Mutating a minibinder against a DUF695 domain-containing protein

The target was a DUF695 domain-containing protein from Bacteroidota.

Target sequence: MRIIYILLCLLMLLSCNNKKMEASQKKTVTLNVGSTVQNINDAEHTLLEFEIENKTCFALINQQFRGYKYKKDFPISLWITVETRNKNPNGHPIESEALLFNKIEDSLIQILAASTPFCFIGRTTRDDYREIMIYGADKKQLSEIMNRFVQKNTFGRNITFQIDNDVNWENVGGFY

Starting binder sequence: MARLNLLSLGLAPYYVDLREGESVEVIARVDGRTFEVTVELRPPRSRVPGPRHQYSVTVRELPR

Modelled complex:
Amino acid sequence: MRIIYILLCLLMLLSCNNKKMEASQKKTVTLNVGSTVQNINDAEHTLLEFEIENKTCFALINQQFRGYKYKKDFPISLWITVETRNKNPNGHPIESEALLFNKIEDSLIQILAASTPFCFIGRTTRDDYREIMIYGADKKQLSEIMNRFVQKNTFGRNITFQIDNDVNWENVGGFY
Amino acid sequence: MARLNLLSLGLAPYYVDLREGESVEVIARVDGRTFEVTVELRPPRSRVPGPRHQYSVTVRELPR
């Protein structure tokens, strides 16, 4: 109950007029969940909320690559698309669908980490698919890894990918 | 004011309402490890077509 007393006992509440004053106040929620939180540990991310064609989309972007000095060491864009099948009535993936995506992403990241240097830029959420955005060093190696990953796909979701030369990281510039 | 479903971060389905500069701390447990996820609604970036909202997301592992 410390949270409620922090909200009620702050003298600043009274000095901000009679409107609800919730700026700068913290809320604490405990959720026992399986998540990909380990993949974003120790790095600041930005969650961007977009509206595209009247649909809400998200991009979770790793901020360590803002102004990244070594982009030219990772000139190959790898953009993975994962089918989303089961959605809530409001258009967002249901929990089980989001957990499945977390497993797919974890599997992909483990295979890449064991095989090749790469930069994990982040992920998107759209109405009927999600994306994983990666930069790597070697186009042929990434293609071989991804062809095998897609061929061995047992997750029950369609997974596709596109690999491009993008030495200046133009495909992700709008996220930074 | 923004309404965010924490499932968008790969957490459980849980809605939070945030005003600009307001944050929420979420405790996530994964494989016996505990993480604090802090989500703050940031000021809008600038004009031009762009994100409707942006949130700072910081993760810190807590001692076991």

All structures and binding effects below are a model's predictions, plausible estimates that were never measured.

The first step was Pro13Val/Ser23Asp. Binder Pro13 lay in a loop against target Glu95, while Ser23, on a strand, only grazed target Gln25, Lys26 and Lys27. As a result of the pair, much predicted affinity was lost, and the starting design remained the parent sequence. The variant could not be placed reliably on the target. Removing proline may have loosened the loop, or aspartate may have suited the strand poorly, but the two effects were not separated.

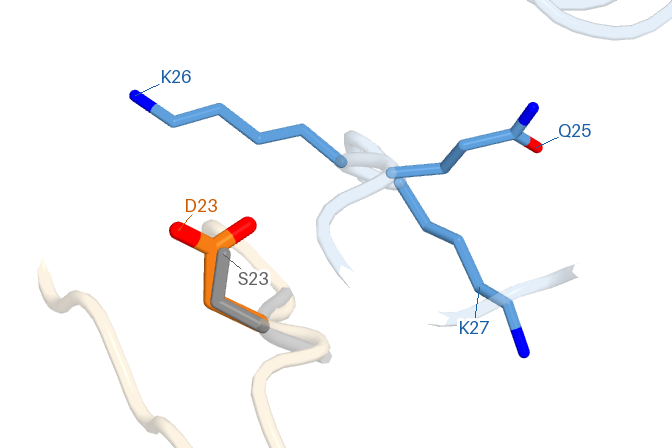
Ser23Asp near target Gln25, Lys26 and Lys27, with the variant overlaid on the parent pose, the old side chain gray, the new one orange and target residues blue. Only one of the repeated predictions is pictured each time, with dashes for its possible hydrogen bonds; the description keeps to bonds found in a majority of the models.

Step 2 was Arg29Met, at a binder strand position that brushed target Leu31, Asn32 and Val33. By the model's reckoning, the variant bound about as well as the parent sequence, and it was not kept. Met29 made a backbone hydrogen bond with target Leu31, while binder Val59 lost contact with target Val37. Arginine's charge seemed to matter little here.

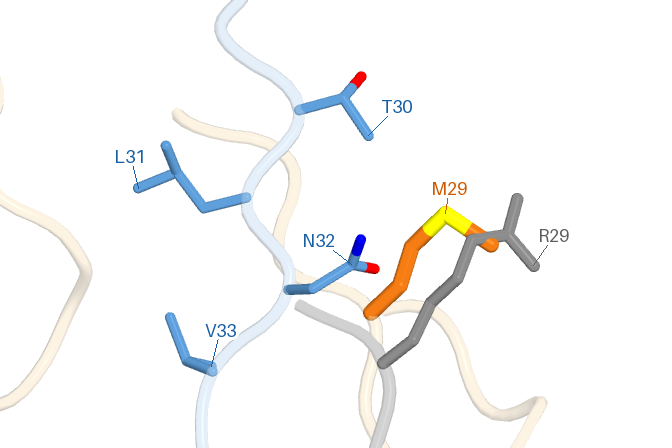
Arg29Met with target Thr30, Leu31, Asn32 and Val33.

Step 3 was Ser8Glu, in a binder loop where serine rested against target Phe58. The prediction classed this mutant as affinity-enhancing, and it became the parent sequence. Glu8 kept the Phe58 contact and added a hydrogen bond to target His92, probably because its longer side chain could reach that partner. The backbone of binder Leu9 also bonded to target Arg123, and binder Ala28 and Val30 settled against target Val33.

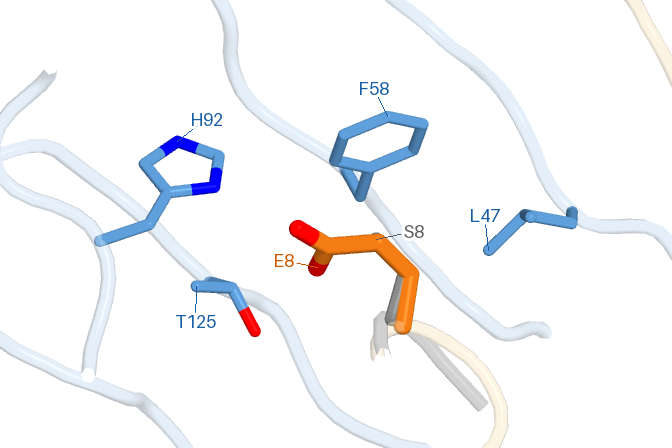
Ser8Glu with target Leu47, Phe58, His92 and Thr125.

Step 4 was Arg29Lys/Tyr55Lys. Binder Arg29 skimmed target Thr30, Leu31 and Val33. Binder Tyr55 paired its backbone with target Leu47, leaned on that leucine and hydrogen-bonded to target Glu49. The modelled variant engaged the target far less strongly than the parent sequence and was discarded. No dependable bound arrangement emerged. Since position 29 had tolerated methionine, suspicion fell on replacing the tyrosine ring with a charge beside Leu47, although that mutation was not tested alone.

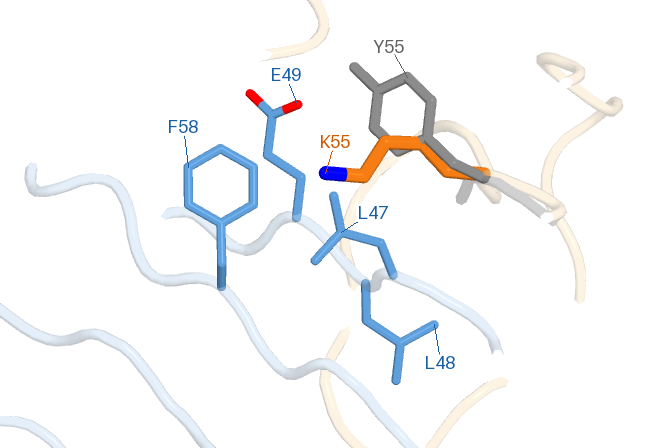
Tyr55Lys near target Leu47, Leu48, Glu49 and Phe58, with the variant overlaid on the parent pose.

Step 5 was Ala28Val/Gln54Glu, on two binder strands. Ala28 touched target Val33, and Gln54 lay across target Thr46 and Leu48. Relative to the parent sequence, the pair made the predicted interaction stronger, and both mutations were carried forward. Val28 reached target Val37 as well as Val33, while Glu54 kept the glutamine's partners. Binder Leu7 gained contact with target Ile94 and binder Val26 with target Val29, though binder Arg33 lost its hydrogen bond to target Gln38. Valine's added hydrophobic bulk and preference for strands offered a plausible explanation, but neither mutation could be credited individually.

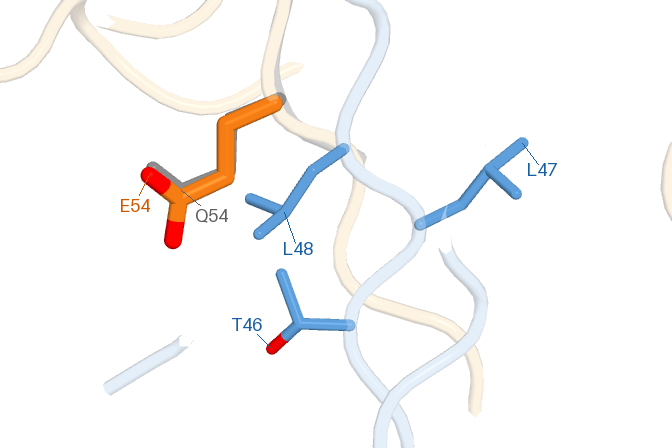
Gln54Glu with target Thr46, Leu47 and Leu48.

Step 6 was Leu9Phe. This binder loop leucine sat against target Leu47, with its backbone bonded to target Arg123. As a result of the mutation, computed affinity fell, so leucine stayed. Phe9 preserved both interactions and also reached target Leu60, so the contacts did not explain the decline. The rigid ring may simply have fitted less comfortably.

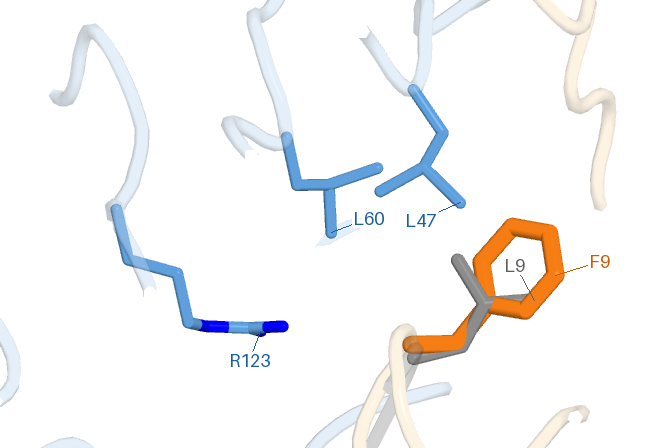
Leu9Phe with target Leu47, Leu60 and Arg123.

Step 7 was Pro13Leu/Val30Leu. Binder Pro13 still met target Glu95, and the binder's strand residue Val30 lay against target Val33 and Gly34. The model reckoned this variant a far weaker binder than the parent sequence, and it was dropped. Its position on the target was uncertain. As in step 1, a large loss accompanied removal of Pro13, suggesting that the ring held the loop in shape, though crowding by Leu30 remained possible.

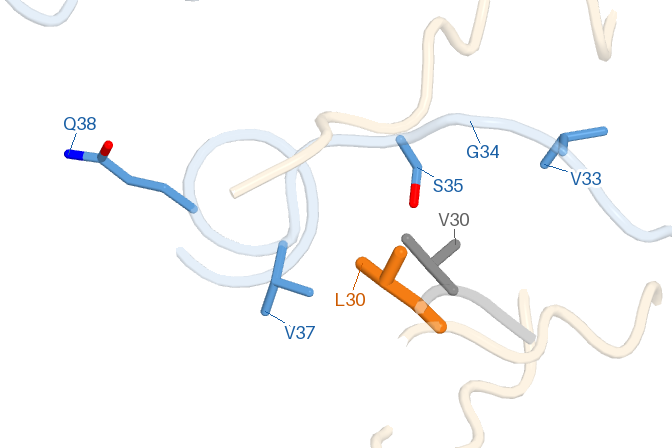
Val30Leu with target Val33, Gly34, Ser35, Val37 and Gln38.

Step 8 was Glu8Gln/Val26Phe. Binder Glu8 touched target Phe58 and His92 and hydrogen-bonded to the latter, while binder Val26, on a strand, contacted target Val29 and Leu31. The mutant was classed as affinity-reducing in the prediction and was set aside. Gln8 kept Phe58 but exchanged His92 for target Leu47 and a hydrogen bond to target Thr125. Phe26 retained only Val29, and binder Glu25 lost its backbone pairing with that residue. Either the missing histidine bond or a bulky ring disturbing the paired strands could have been responsible.

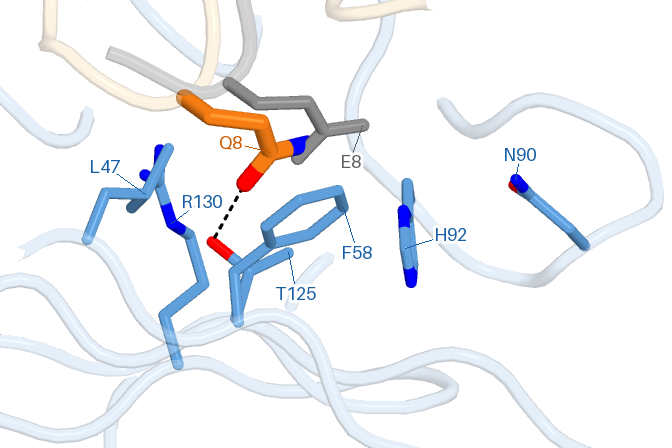
Glu8Gln with target Leu47, Phe58, Asn90, His92, Thr125 and Arg130.

Step 9 was Glu54Leu/Ser56Tyr, flanking Tyr55 on its strand. Binder Glu54 rested on target Thr46 and Leu48, and binder Ser56 hydrogen-bonded to target Glu44. In the model, the variant engaged the target less strongly than the parent sequence, which was retained. Leu54 kept the same neighbours, and Tyr56 lay against Glu44 and Thr46 without the hydrogen bond. This face of the strand may have preferred polar side chains, although the two mutations were not distinguished.

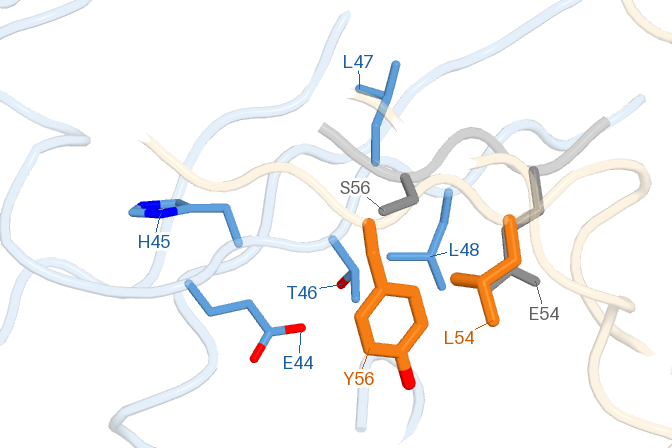
Glu54Leu/Ser56Tyr with target Glu44, His45, Thr46, Leu47 and Leu48.

Step 10 was Tyr55Ile, replacing the binder tyrosine that paired with and covered target Leu47 and hydrogen-bonded to target Glu49. Relative to the parent sequence, it made the predicted interaction far weaker and was rejected. Ile55 maintained both Leu47 interactions but could not bond to Glu49. Binder Leu4 also came away from target Leu47 and Phe58, and binder Glu8 no longer lay against target His92. Tyrosine apparently supplied a polar anchor and a broad ring supporting nearby packing, a combination that neither isoleucine nor lysine offered.

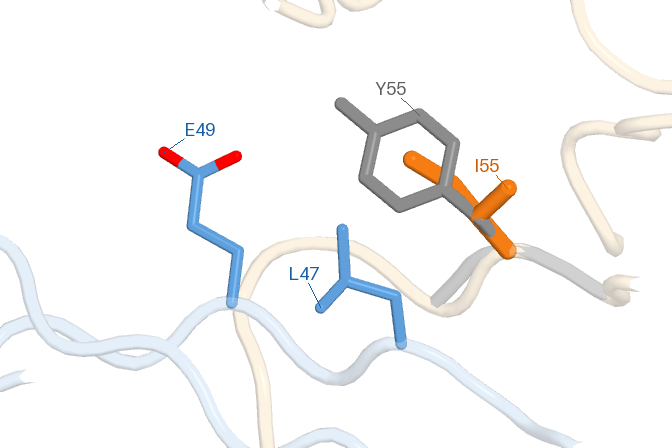
Tyr55Ile with target Leu47 and Glu49.

Step 11 was Glu22Leu/Arg45Leu. Binder Glu22, on a strand, made only glancing contact with target Glu22 and Ala23. The binder's loop residue Arg45 hydrogen-bonded to the backbone of target Phe175 but sat near the like charge of target Arg66. As a result of the pair, predicted affinity declined, and neither mutation was kept. Leu22 remained peripheral, additionally brushing target Gln25, and Leu45 found no stable partner. Any relief from repulsion was perhaps outweighed by the lost hydrogen bond or by the change at position 22.

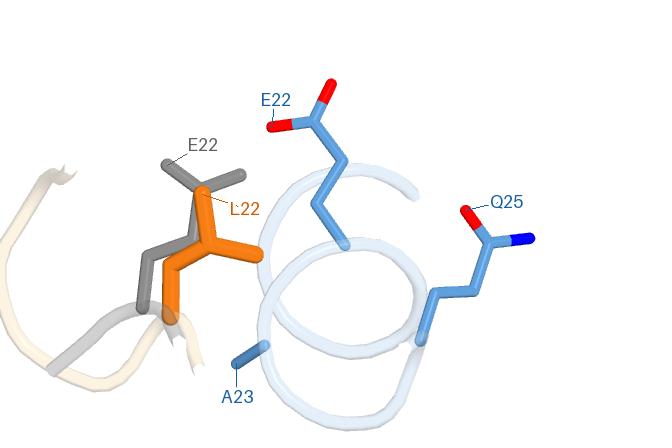
Binder Glu22Leu with target Glu22, Ala23 and Gln25.

Step 12 was Glu22Val alone, at the same binder position bordering target Glu22 and Ala23. By the model's reckoning, this variant bound more weakly than the parent sequence, so glutamate stayed. Val22 settled against Ala23, but binder Val24 lost target Lys27 and binder Val28 lost target Val33. Together with step 11, this suggested that hydrophobic residues suited this edge poorly. Glutamate may have helped align the strand along a lysine-rich stretch of the target, having formed a salt bridge with Lys27 in the starting design.

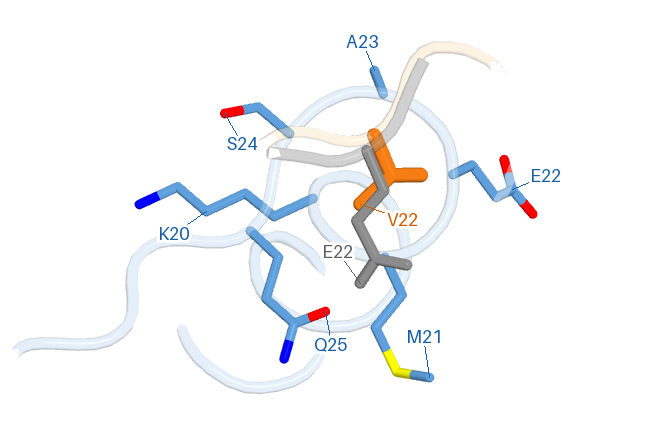
Binder Glu22Val with target Lys20, Met21, Glu22, Ala23, Ser24 and Gln25.

Step 13 was Pro51Leu, in the binder loop leading into the Tyr55 strand, where proline touched target Leu48 and Phe50. This mutant's predicted class was affinity-enhancing, and it became the parent sequence. Leu51 itself contacted only Leu48, but binder Val48 took up Phe50, and binder Ser46 met Leu48 and bonded to the backbone of target Gly174. Some distant contacts lapsed, including binder Ala12 with target Leu31. Removing proline's constraint probably let the loop settle more fully over this hydrophobic patch.

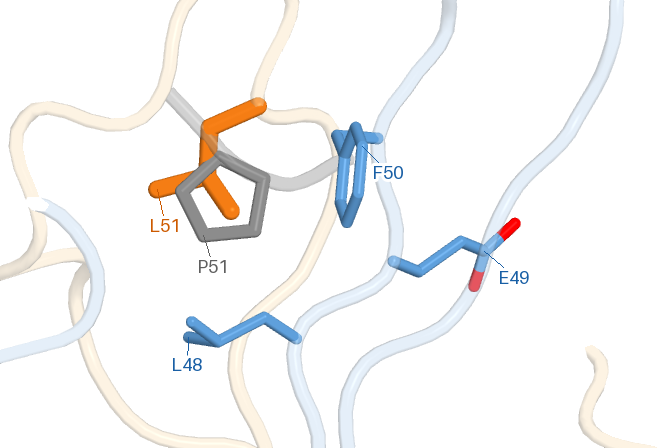
Pro51Leu with target Leu48, Glu49 and Phe50.

Step 14 was Glu25Asp, at a binder strand residue whose backbone paired with target Lys27. The variant was predicted to engage the target about as strongly as the parent sequence and was not adopted. Asp25 kept that pairing, added another with target Val29 and formed a salt bridge with target Lys26. Glutamate had made the same interactions in the starting design, so the two acids appeared largely interchangeable.

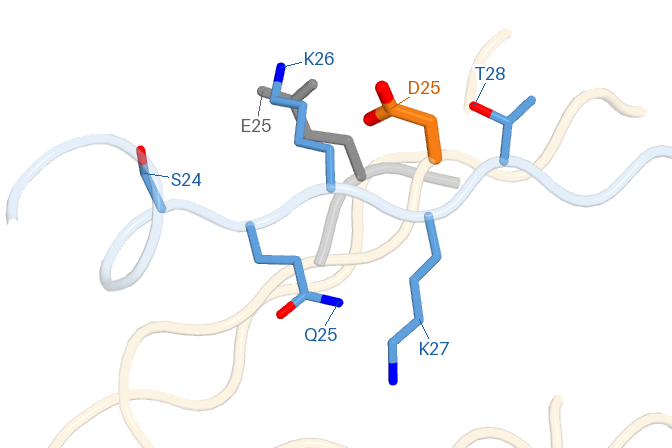
Glu25Asp with target Ser24, Gln25, Lys26, Lys27 and Thr28.

Step 15 was Leu4Glu, on the binder's first strand, where leucine nestled against target Leu47 and Phe58. Relative to the parent sequence, the mutation greatly weakened the modelled interaction and was discarded. The binder shifted, leaving Glu4 only grazing target Asn88 and Pro93. Binder Glu8 traded its His92 hydrogen bond for a salt bridge with target Arg130, and binder Leu7 lost target Ile94 and Ala98. The cost of burying a carboxylate against hydrophobic side chains probably drove the rearrangement.

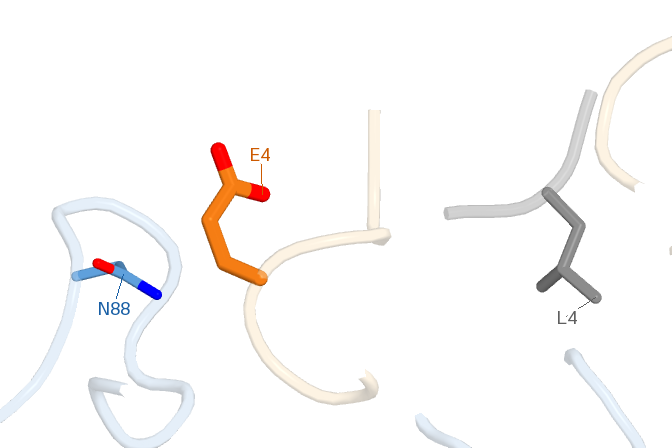
Leu4Glu near target Asn88, with the parent binder overlaid on the variant's pose.

Step 16 was Ser56Arg, at the binder strand position that hydrogen-bonded to target Glu44. As a result of the mutation, predicted affinity was neither appreciably gained nor lost, and serine stayed. Arg56 lay along Glu44 and formed a salt bridge with it. One polar interaction had replaced another, and the cost of desolvating and ordering arginine may have cancelled any advantage.

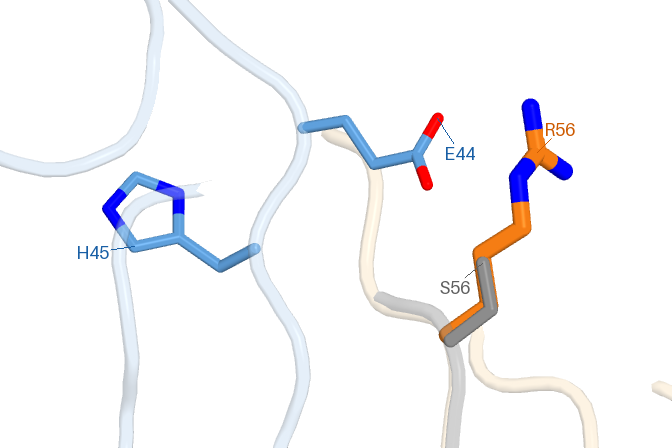
Ser56Arg with target Glu44 and His45.

Step 17 was Phe35Tyr, at a binder strand residue in marginal contact with target Asn41. The model rated the variant about as good a binder as the parent sequence, which was left unchanged. Tyr35 rested on target Val37 and Asn41, but no hydrogen bond appeared for its hydroxyl. Either aromatic ring seemed adequate.

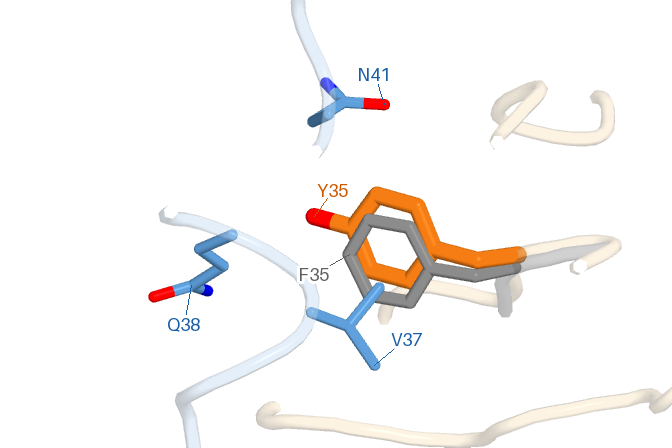
Phe35Tyr with target Val37, Gln38 and Asn41.

The best design was the one from step 13, carrying Ser8Glu/Ala28Val/Pro51Leu/Gln54Glu. It was predicted to bind far better than the starting design, with a confidently modelled interface.

Final binder sequence: MARLNLLELGLAPYYVDLREGESVEVIVRVDGRTFEVTVELRPPRSRVPGLRHEYSVTVRELPR

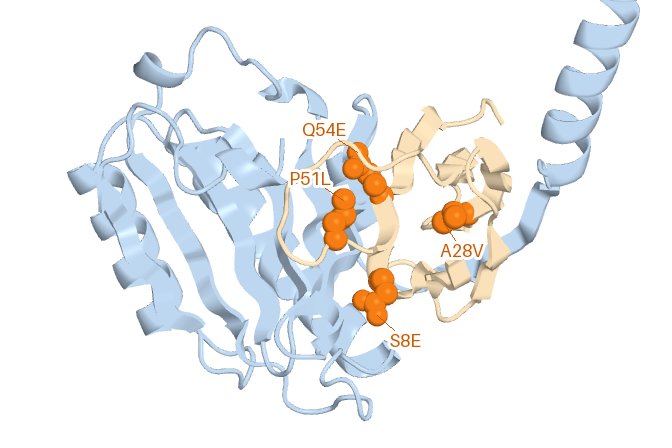
The final complex, with the target pale blue, the binder pale orange and side chains differing from the start as orange spheres.

Overall, the predictions favored a binder that paired its backbone with two target segments: binder residues 25 to 29 along target Lys27 to Val29, and binder residues 50 to 57 along target His45 to Glu51. The hydrophobic surface at target Leu47 and Phe58 was best served by leucines at binder positions 4 and 9 and tyrosine at 55, which also bonded to target Glu49. Glutamate at binder position 8 reached target His92, and leucine at 51 suited the loop covering target Leu48 and Phe50. Val28 and Glu54 were favored as a pair. Binder position 56 did equally well with serine or arginine facing target Glu44, and positions 25, 29 and 35 tolerated the replacements tried.

The predictions argued against a negative charge at binder position 4, phenylalanine at 9, loss of Tyr55 and hydrophobic residues at 22. They also favored keeping Pro13, though it was only ever changed alongside another residue. Extra contacts alone did not ensure a predicted gain, and a mutation's effect on the surrounding strands and loops often seemed to matter as much as its own partners.